Researcher: The target is a beta-lactamase-inhibitor-like PepSY-like domain-containing protein from Mucilaginibacter, possibly just one domain of it.

Target sequence: MKTRFIFRIATVLLVLFSFQHSYAQIIKIDTLREVTIRSTTPVAPKVQDAFSRTFKDAVGPRWYKLDKNYLVNFITKDQKNKALYDKKGSLVYHISYLNDPEKLPKNIKYLVSKKFHDYKLLNAIHIAQNARSIWVVNLKDGKELVLARVEEEQVEEIERVTESAE

Starting binder, 65 residues: MSEEEELEQQRLEALLVRLFLESPDFAAALAALSSSSGGPEEARRIRRLFRRFIRLQQRFSREDF

Structure prediction before any mutation:
Amino acid sequence: MKTRFIFRIATVLLVLFSFQHSYAQIIKIDTLREVTIRSTTPVAPKVQDAFSRTFKDAVGPRWYKLDKNYLVNFITKDQKNKALYDKKGSLVYHISYLNDPEKLPKNIKYLVSKKFHDYKLLNAIHIAQNARSIWVVNLKDGKELVLARVEEEQVEEIERVTESAE
Amino acid sequence: MSEEEELEQQRLEALLVRLFLESPDFAAALAALSSSSGGPEEARRIRRLFRRFIRLQQRFSREDF
């Protein structure tokens, strides 16, 4: 009776402890490694071909070397974009810059407004990698600036800053 | 904006995009890291990067509108 209760509590604590350990290890890895960036010409032909096939309407491409990868900044339909390619021409991610808050998808607006009632949307970016779709939304209410992340119906406040704290 | 300032802003953004892709639950991760041995300095660095990104996005909003 007492012994079985103690074992159940210990089991729950072990599971909780295991989750914390795994998550701390994830944060500890390469996410904080320094990034180097420089303008580059030339660009590997496989990378140029992959870019041209995927983004046929791109205007004004500018190329950079980001560590061992190729980053391209370009414009489509009045939106700024970035795409990262590895040296084999595989797309690592695509970033779209949303400068018109009214173009934010209605389901994303709804999710954000539920958590941040009456906040003004300033702008957003969309990060696409394979099947993953992440919206990063910049919000304002009075002097409060909020950065929010939206993925798979989950809304997360990343950081909050009071403007006068600048 | 000078080319040097633009490259620095792109470097900061690349770091943050990496964080957004590799750490999908930042609030829990930062809390756990801040509570672990040796982790508070790393948590502080991450929060500083997010604050710089907020300021960068605020500038983007003003300049593009």
């Amino acid at each position: 009776m007492k012994t079985r209760f103690i074992f159940r509590i210990a089991t729950v604590l072990l599971v909780l402890f295991s989750f914390q350990h795994s998550y701390a290890q994830i944060i500890k890895i390469d996410t904080l490694r320094e990034v180097t960036i420089r303008s580059t010409t030339p660009v590997a032909p496989k990378v140029q071909d992959a870019f041209s096939r995927t983004f046929k309407d791109a205007v004004g491409p500018r190329w950079y070397k980001l560590d061992k990868n190729y980053l391209v900044n370009f414009i489509t339909k009045d939106q700024k974009n970035k795409a990262l390619y590895d040296k084999k021409g595989s797309l690592v991610y695509h970033i779209s810059y949303l400068n018109d808050p009214e173009k934010l998808p209605k389901n994303i607006k709804y999710l954000v407004s539920k958590k941040f009632h009456d906040y003004k949307l300033l702008n957003a970016i969309h990060i696409a990698q394979n099947a993953r779709s992440i919206w990063v939304v910049n919000l304002k209410d009075g002097k409060e600036l909020v950065l929010a992340r939206v993925e798979e119906e989950q809304v997360e406040e990343i950081e909050r800053v009071t403007e006068s704290a600048e | 904006m000078s080319e040097e300032e633009e490259l620095e802003q792109q470097r900061l953004e690349a770091l943050l995009v990496r964080l957004f892709l590799e750490s999908p639950d930042f609030a829990a991760a930062l809390a756990a890291l801040s509570s672990s041995s040796g982790g508070p300095e790393e948590a502080r660095r991450i929060r500083r990067l997010f604050r710089r990104f907020i300021r960068l996005q605020q500038r983007f909003s003003r300049e593009d509108f």

How does this minibinder sit?

Modeller: Every structure and binding outcome here is a computational prediction, not a measurement. The binder has three helices and lies mainly against the target's strands. Its first helix runs across target I37, Y64, L66, Y93 and I127. The second starts beside target E156 and I158, and the third covers target L145, L147 and E159, ending near N123.

Researcher: Is the design with V17E and A27V a gain or a loss for binding?

Modeller: A large predicted loss. Binder V17 rests on target Y93, I95 and I127, and the backbone of binder A27 hydrogen-bonds to target E156. With both substitutions, the binder cannot be placed reliably. A charge in that hydrophobic patch is plausibly costly, though A27V may contribute.

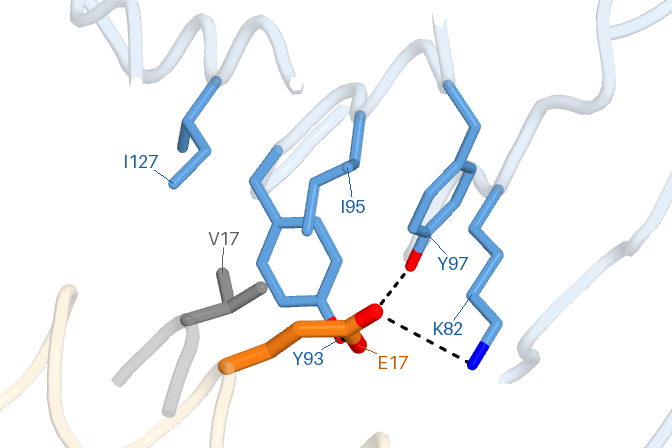
V17E near target Y93, I95 and I127, with the old side chain gray, the new one orange and target residues blue. Only one of the repeated predictions is pictured each time, with dashes for its possible hydrogen bonds; the description keeps to bonds found in a majority of the models.

Researcher: What is the expected outcome of R51Q with F65I?

Modeller: Probably unchanged binding. Binder Q51 replaces the arginine's salt bridge to target E159 with a hydrogen bond and still lies against E159 and V161, which may be compensation enough. Binder F65 only grazes target N99, and isoleucine makes no lasting contact.

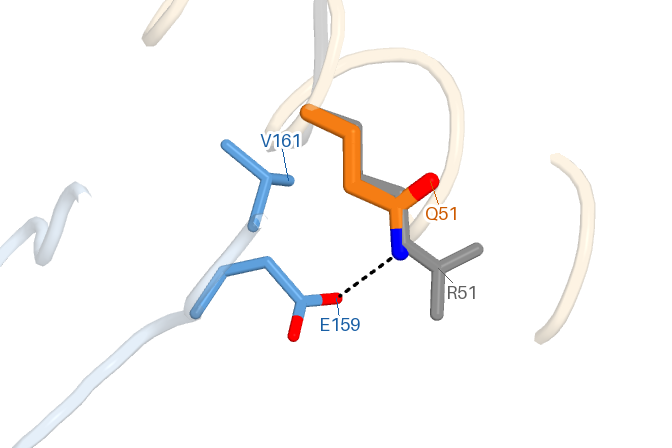
R51Q with target E159 and V161.

Researcher: Where does F50H with S61G land relative to the best design so far?

Modeller: Far below it, in the prediction. Binder F50 lies on target I158 and E159; histidine keeps only E159, and binder R51 loses its salt bridge. Binder position 61 skims the target before and after. A smaller, more polar ring may suit I158 poorly, and glycine may loosen the helix, but their effects cannot be separated.

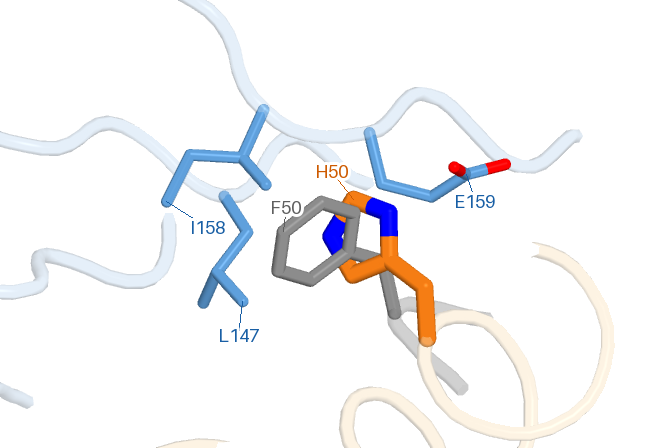
F50H with target L147, I158 and E159.

Researcher: Would F50Y disrupt binding?

Modeller: Yes, predicted binding weakens. The tyrosine touches target L147 and E159 but leaves I158, and binder R47 loses its salt bridge to E159. Both polar rings lose I158, suggesting that this spot prefers a purely hydrophobic one.

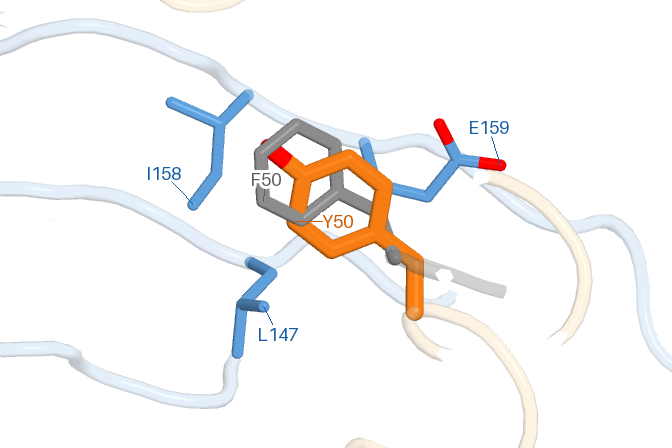
F50Y with target L147, I158 and E159.

Researcher: Say we engineer in D25E. Gain, loss, or no real change?

Modeller: No real change is predicted. Binder D25, in a loop, sits near the like charge of target E156. Glutamate only brushes E156 and R149, so it seems to trade one unproductive acid for another.

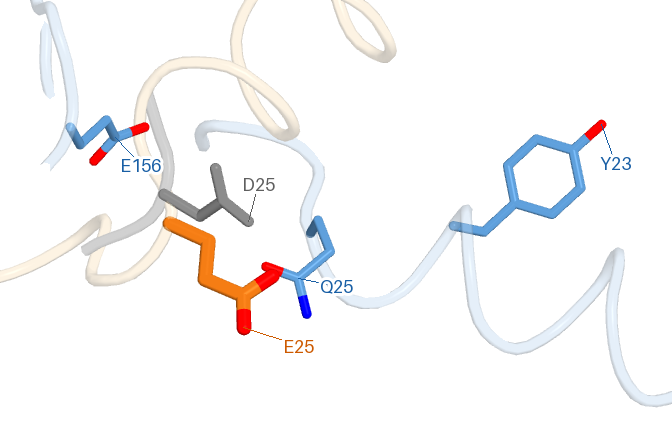
D25E with target Y23, Q25 and E156.

Researcher: Are L21Y and E22Y together a gain or a loss?

Modeller: Seemingly neither; a predicted wash. Binder Y21 gives up the leucine's packing with target Y93 and I127, but keeps Q129 and the backbone hydrogen bond to R132, and adds a hydrogen bond to N130. Binder E22 leans on target T31, which tyrosine scarcely reaches. Gains and losses may cancel.

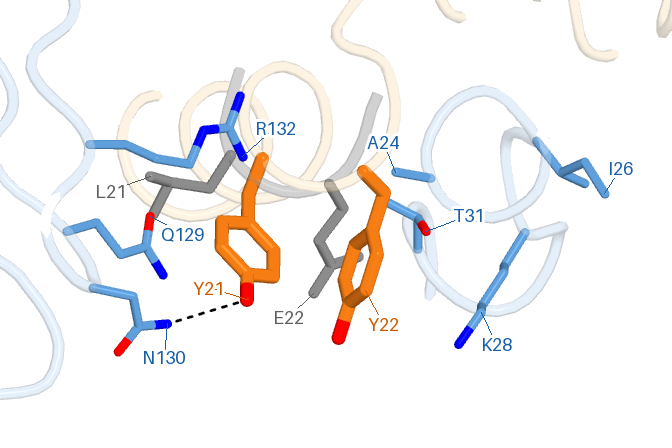
L21Y and E22Y with target T31, Q129, N130 and R132.

Researcher: What should we expect from R47N?

Modeller: Probably much diminished binding. Binder R47 forms a salt bridge with target E159, and the short, neutral asparagine hardly reaches it. The binder shifts, losing contacts as distant as target I37 and Y97. I infer that this charge pair helps position the whole binder.

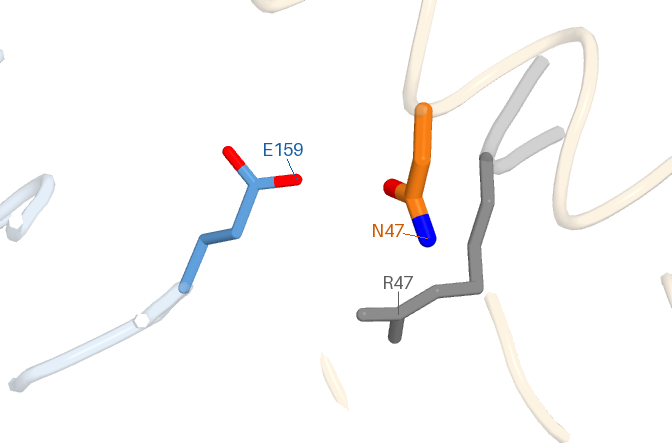
R47N with target E159, the old binder laid onto the new pose.

Researcher: Where does I46R land?

Modeller: Below the best design so far, as modelled. Binder I46 packs against target L32, whereas arginine finds no stable partner, and binder F50 loses target I158. A branched hydrocarbon presumably suits that leucine better than a long, charged side chain.

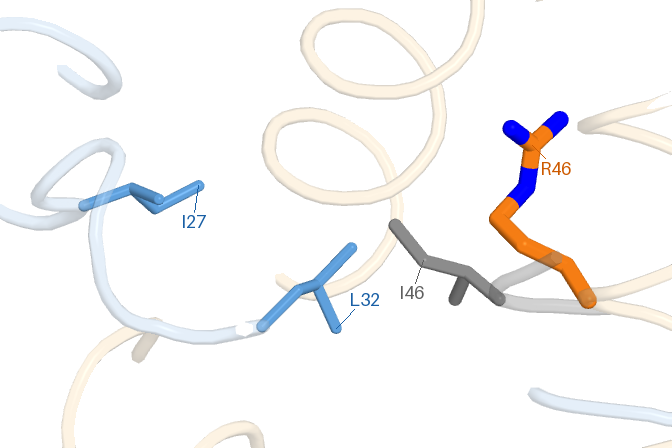
I46R with target I27 and L32.

Researcher: Would A14V with L30M disrupt binding?

Modeller: No, the pair enhances predicted binding, and both substitutions carry forward. Binder A14 touches target L66, while valine reaches V35 too, plausibly filling hydrophobic space. Binder L30 has no consistent contact, and methionine just grazes target I27. Binder L19 also gains target I27, and binder E22 a hydrogen bond to target T31. Neither substitution can be credited alone.

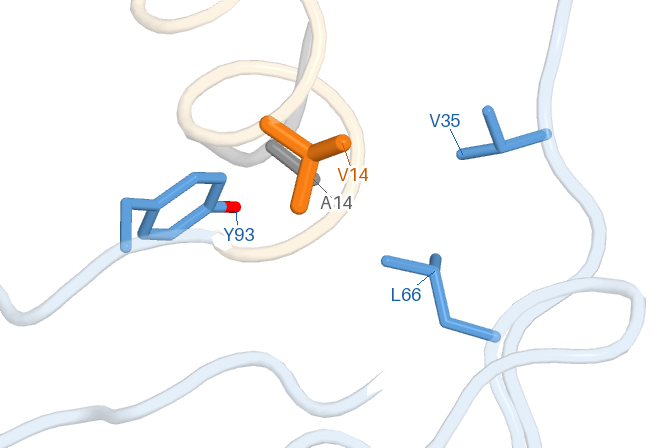
A14V with target V35, L66 and Y93.

Researcher: Say we add V14I and S61E. Gain, loss, or no real change?

Modeller: A large computed loss. Binder I14 keeps target L66 but swaps V35 for L71 and Y93, and the pose moves. Binder S61 now hydrogen-bonds to target N123 and the L122 backbone; glutamate keeps the N123 bond and touches N99. Isoleucine may be too bulky, or the new charge unwelcome.

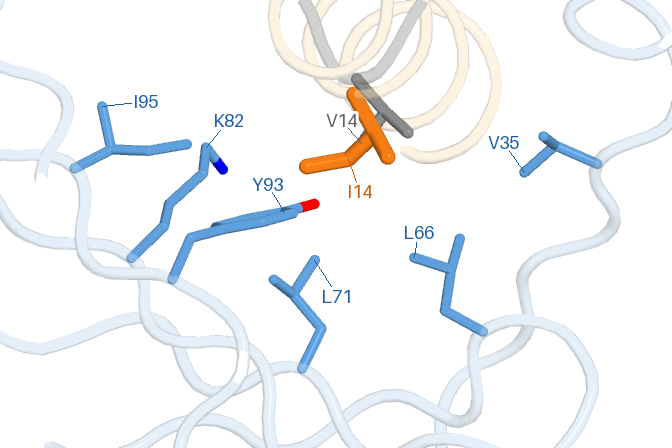
V14I with target V35, L66, L71 and Y93.

Researcher: Is S2D with S61Q a gain or a loss?

Modeller: Seemingly neither, in the prediction. Binder position 2 stays clear of the target with either residue. Binder Q61 rests against target N123 without the serine's hydrogen bonds, so those appear dispensable.

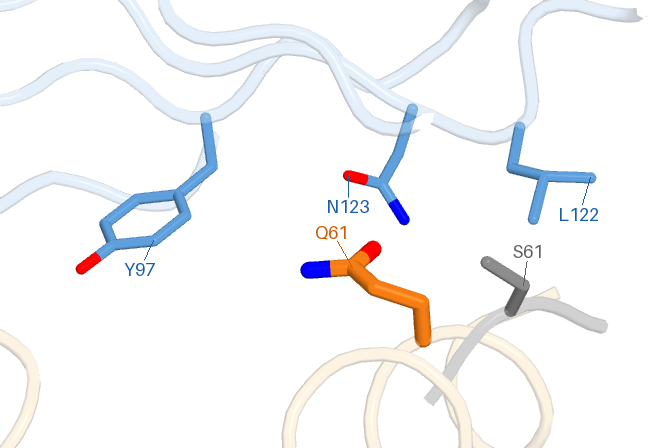
S61Q with target Y97, L122 and N123.

Researcher: What is the expected outcome of Q10E with E22R?

Modeller: Probably diminished binding. Binder Q10 lies against target I37 and Y64 and hydrogen-bonds to N73 and K82. Glutamate forms a salt bridge with K82 but loses Y64. Binder R22 lacks the glutamate's hydrogen bond to target T31, and binder L19 comes away from target I27 and T31. Either substitution could be responsible.

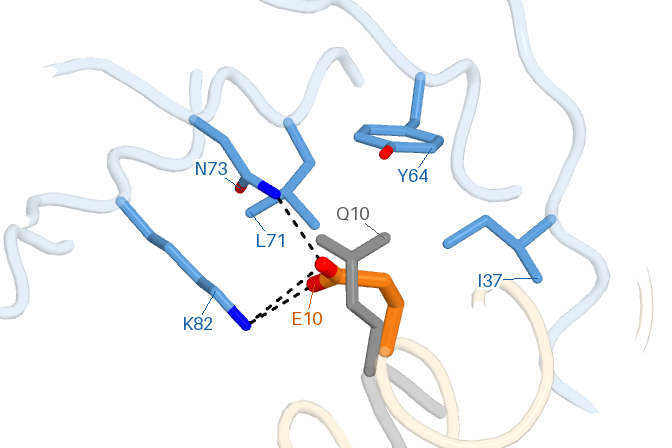
Q10E with target I37, Y64, N73 and K82.

Researcher: Where does Q10E alone land?

Modeller: Below the best design so far, by prediction. Binder E10 keeps target I37, Y64 and N73 and gains the K82 salt bridge, so its own contacts do not explain the loss. Perhaps stripping water from a charged group costs more than the bridge returns.

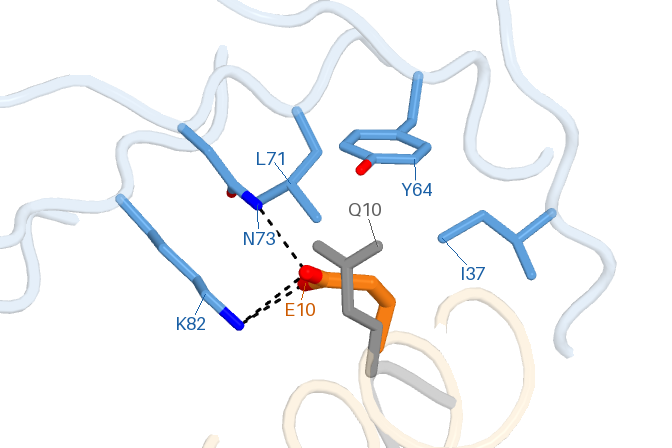
Q10E with target I37, Y64, N73 and K82.

Researcher: Would A28Q with Q57T disrupt binding?

Modeller: Yes, predicted binding is badly disrupted. Neither residue at binder position 28 engages the target. Binder Q57 touches target N138 and makes a backbone hydrogen bond to N123; threonine only packs against N123. Binder E13 also loses target Y97. Threonine is shorter and less comfortable in a helix, which makes it a suspect, though it is not tested alone.

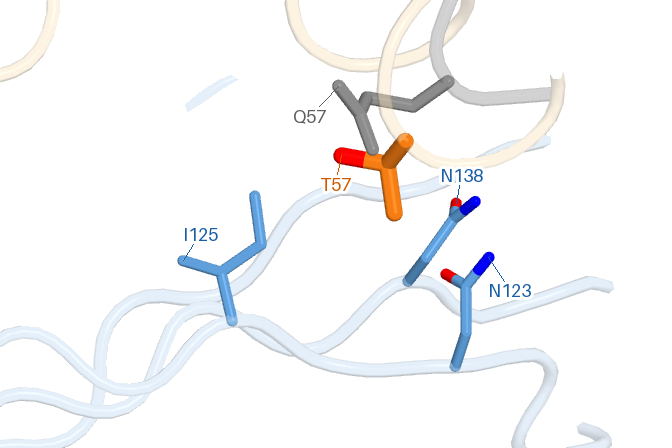
Q57T with target N123, I125 and N138.

Researcher: Say we introduce R18L and Q58S. Which way does binding go?

Modeller: A predicted loss. Binder R18 is only loosely near target R33 and D67, while leucine settles on L84 and Y93. Binder Q58 touches target L145 and hydrogen-bonds to E163, but serine contacts N123 instead. The binder moves and loses other packing with target I37, Y97 and I127, which may outweigh the new hydrophobic contacts.

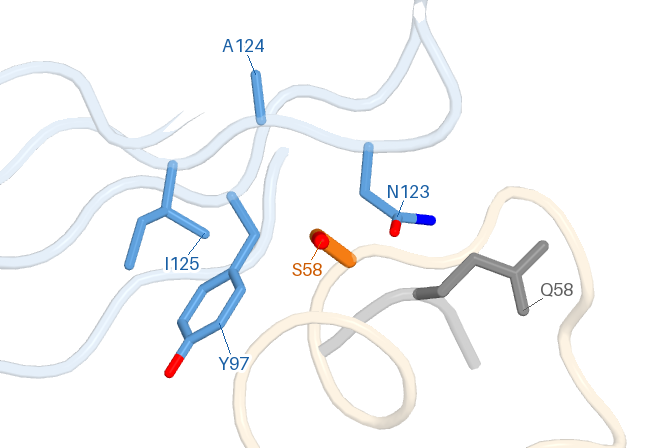
Q58S with target Y97, N123 and I125, the old binder laid onto the new pose.

Researcher: Is F26A a gain or a loss?

Modeller: Seemingly a loss, as computed. Like the phenylalanine, binder A26 touches target I158 and makes a backbone hydrogen bond to E156. Yet the pose changes, and binder L19 and A29 leave target I27. The ring may brace this part of the binder.

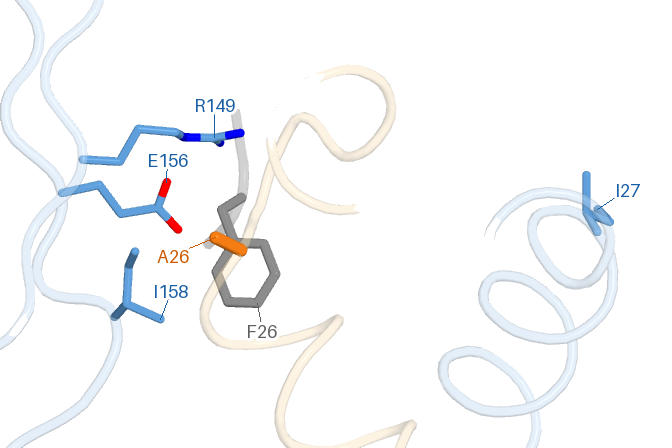
F26A with target I27, R149, E156 and I158.

Researcher: What is the expected outcome of S61L?

Modeller: Probably improved binding, so S61L is kept. Binder L61 gives up the serine's hydrogen bonds, packs against target Y97 and N123, and makes a backbone hydrogen bond to N99. Glycine, glutamate and glutamine do not pack against Y97, so hydrophobic contact with that ring is a likely explanation.

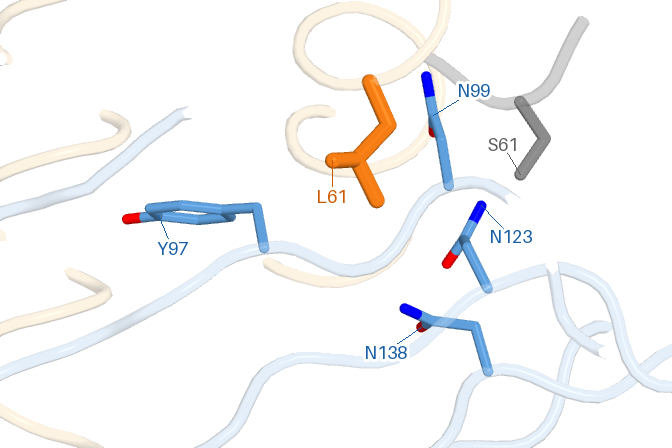
S61L with target Y97, N99 and N123, the old binder laid onto the new pose.

Researcher: With that leucine in place, where does Q10E land?

Modeller: Below the best design so far, again as a prediction. Binder Q10 here touches target Y64 and K82 and hydrogen-bonds to N73. Glutamate keeps N73, trades Y64 for I37 and forms the K82 salt bridge, while binder Q9 loses its hydrogen bond to that lysine. Binder E13 already pairs with K82, so another acid may add little.

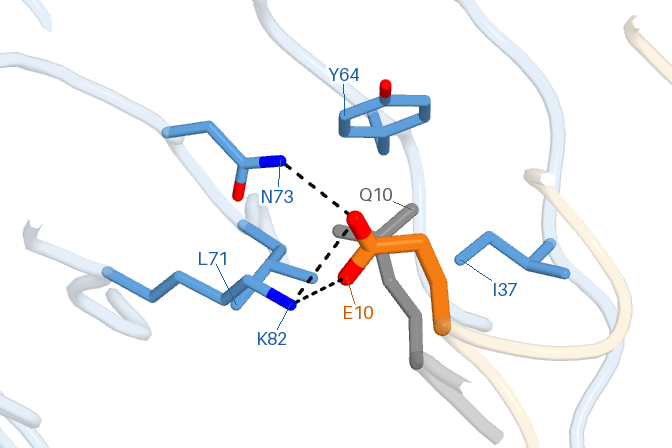
Q10E with target I37, Y64, N73 and K82.

Researcher: Which design is best overall?

Modeller: The one carrying A14V, L30M and S61L, which is predicted to bind far better than the start, with a confidently modelled interface.

Final sequence: MSEEEELEQQRLEVLLVRLFLESPDFAAAMAALSSSSGGPEEARRIRRLFRRFIRLQQRFLREDF

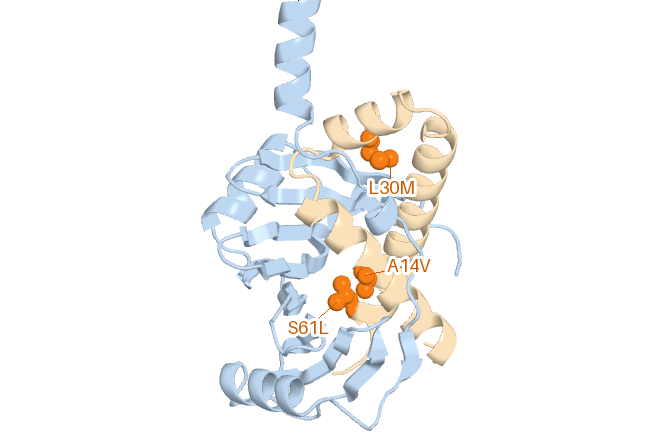
The final complex, target pale blue and binder pale orange, with side chains that differ from the start as orange spheres.

Researcher: What does this target want from a binder?

Modeller: The predictions favor hydrophobic side chains of fitting size. On the binder, that means I46 against target L32, F26 and F50 against target I158, and L61 against target Y97. Binder V14 against target V35 and L66, and binder V17 against target Y93 and I127, also look suitable, though the evidence comes from paired substitutions.

Among polar binder residues, they favor R47 for its salt bridge to target E159, a neutral Q10 beside target N73 and K82, and more tentatively Q57 near target N123. Binder positions 2, 21, 25, 51 and 65 tolerate the replacements tried.

They disfavor charge at binder positions 10 and 46, and probably 17, along with polar rings at 50, alanine at 26 and a short, neutral residue at 47. An added salt bridge is not enough by itself: the designs with Q10E gain one and still lose predicted binding.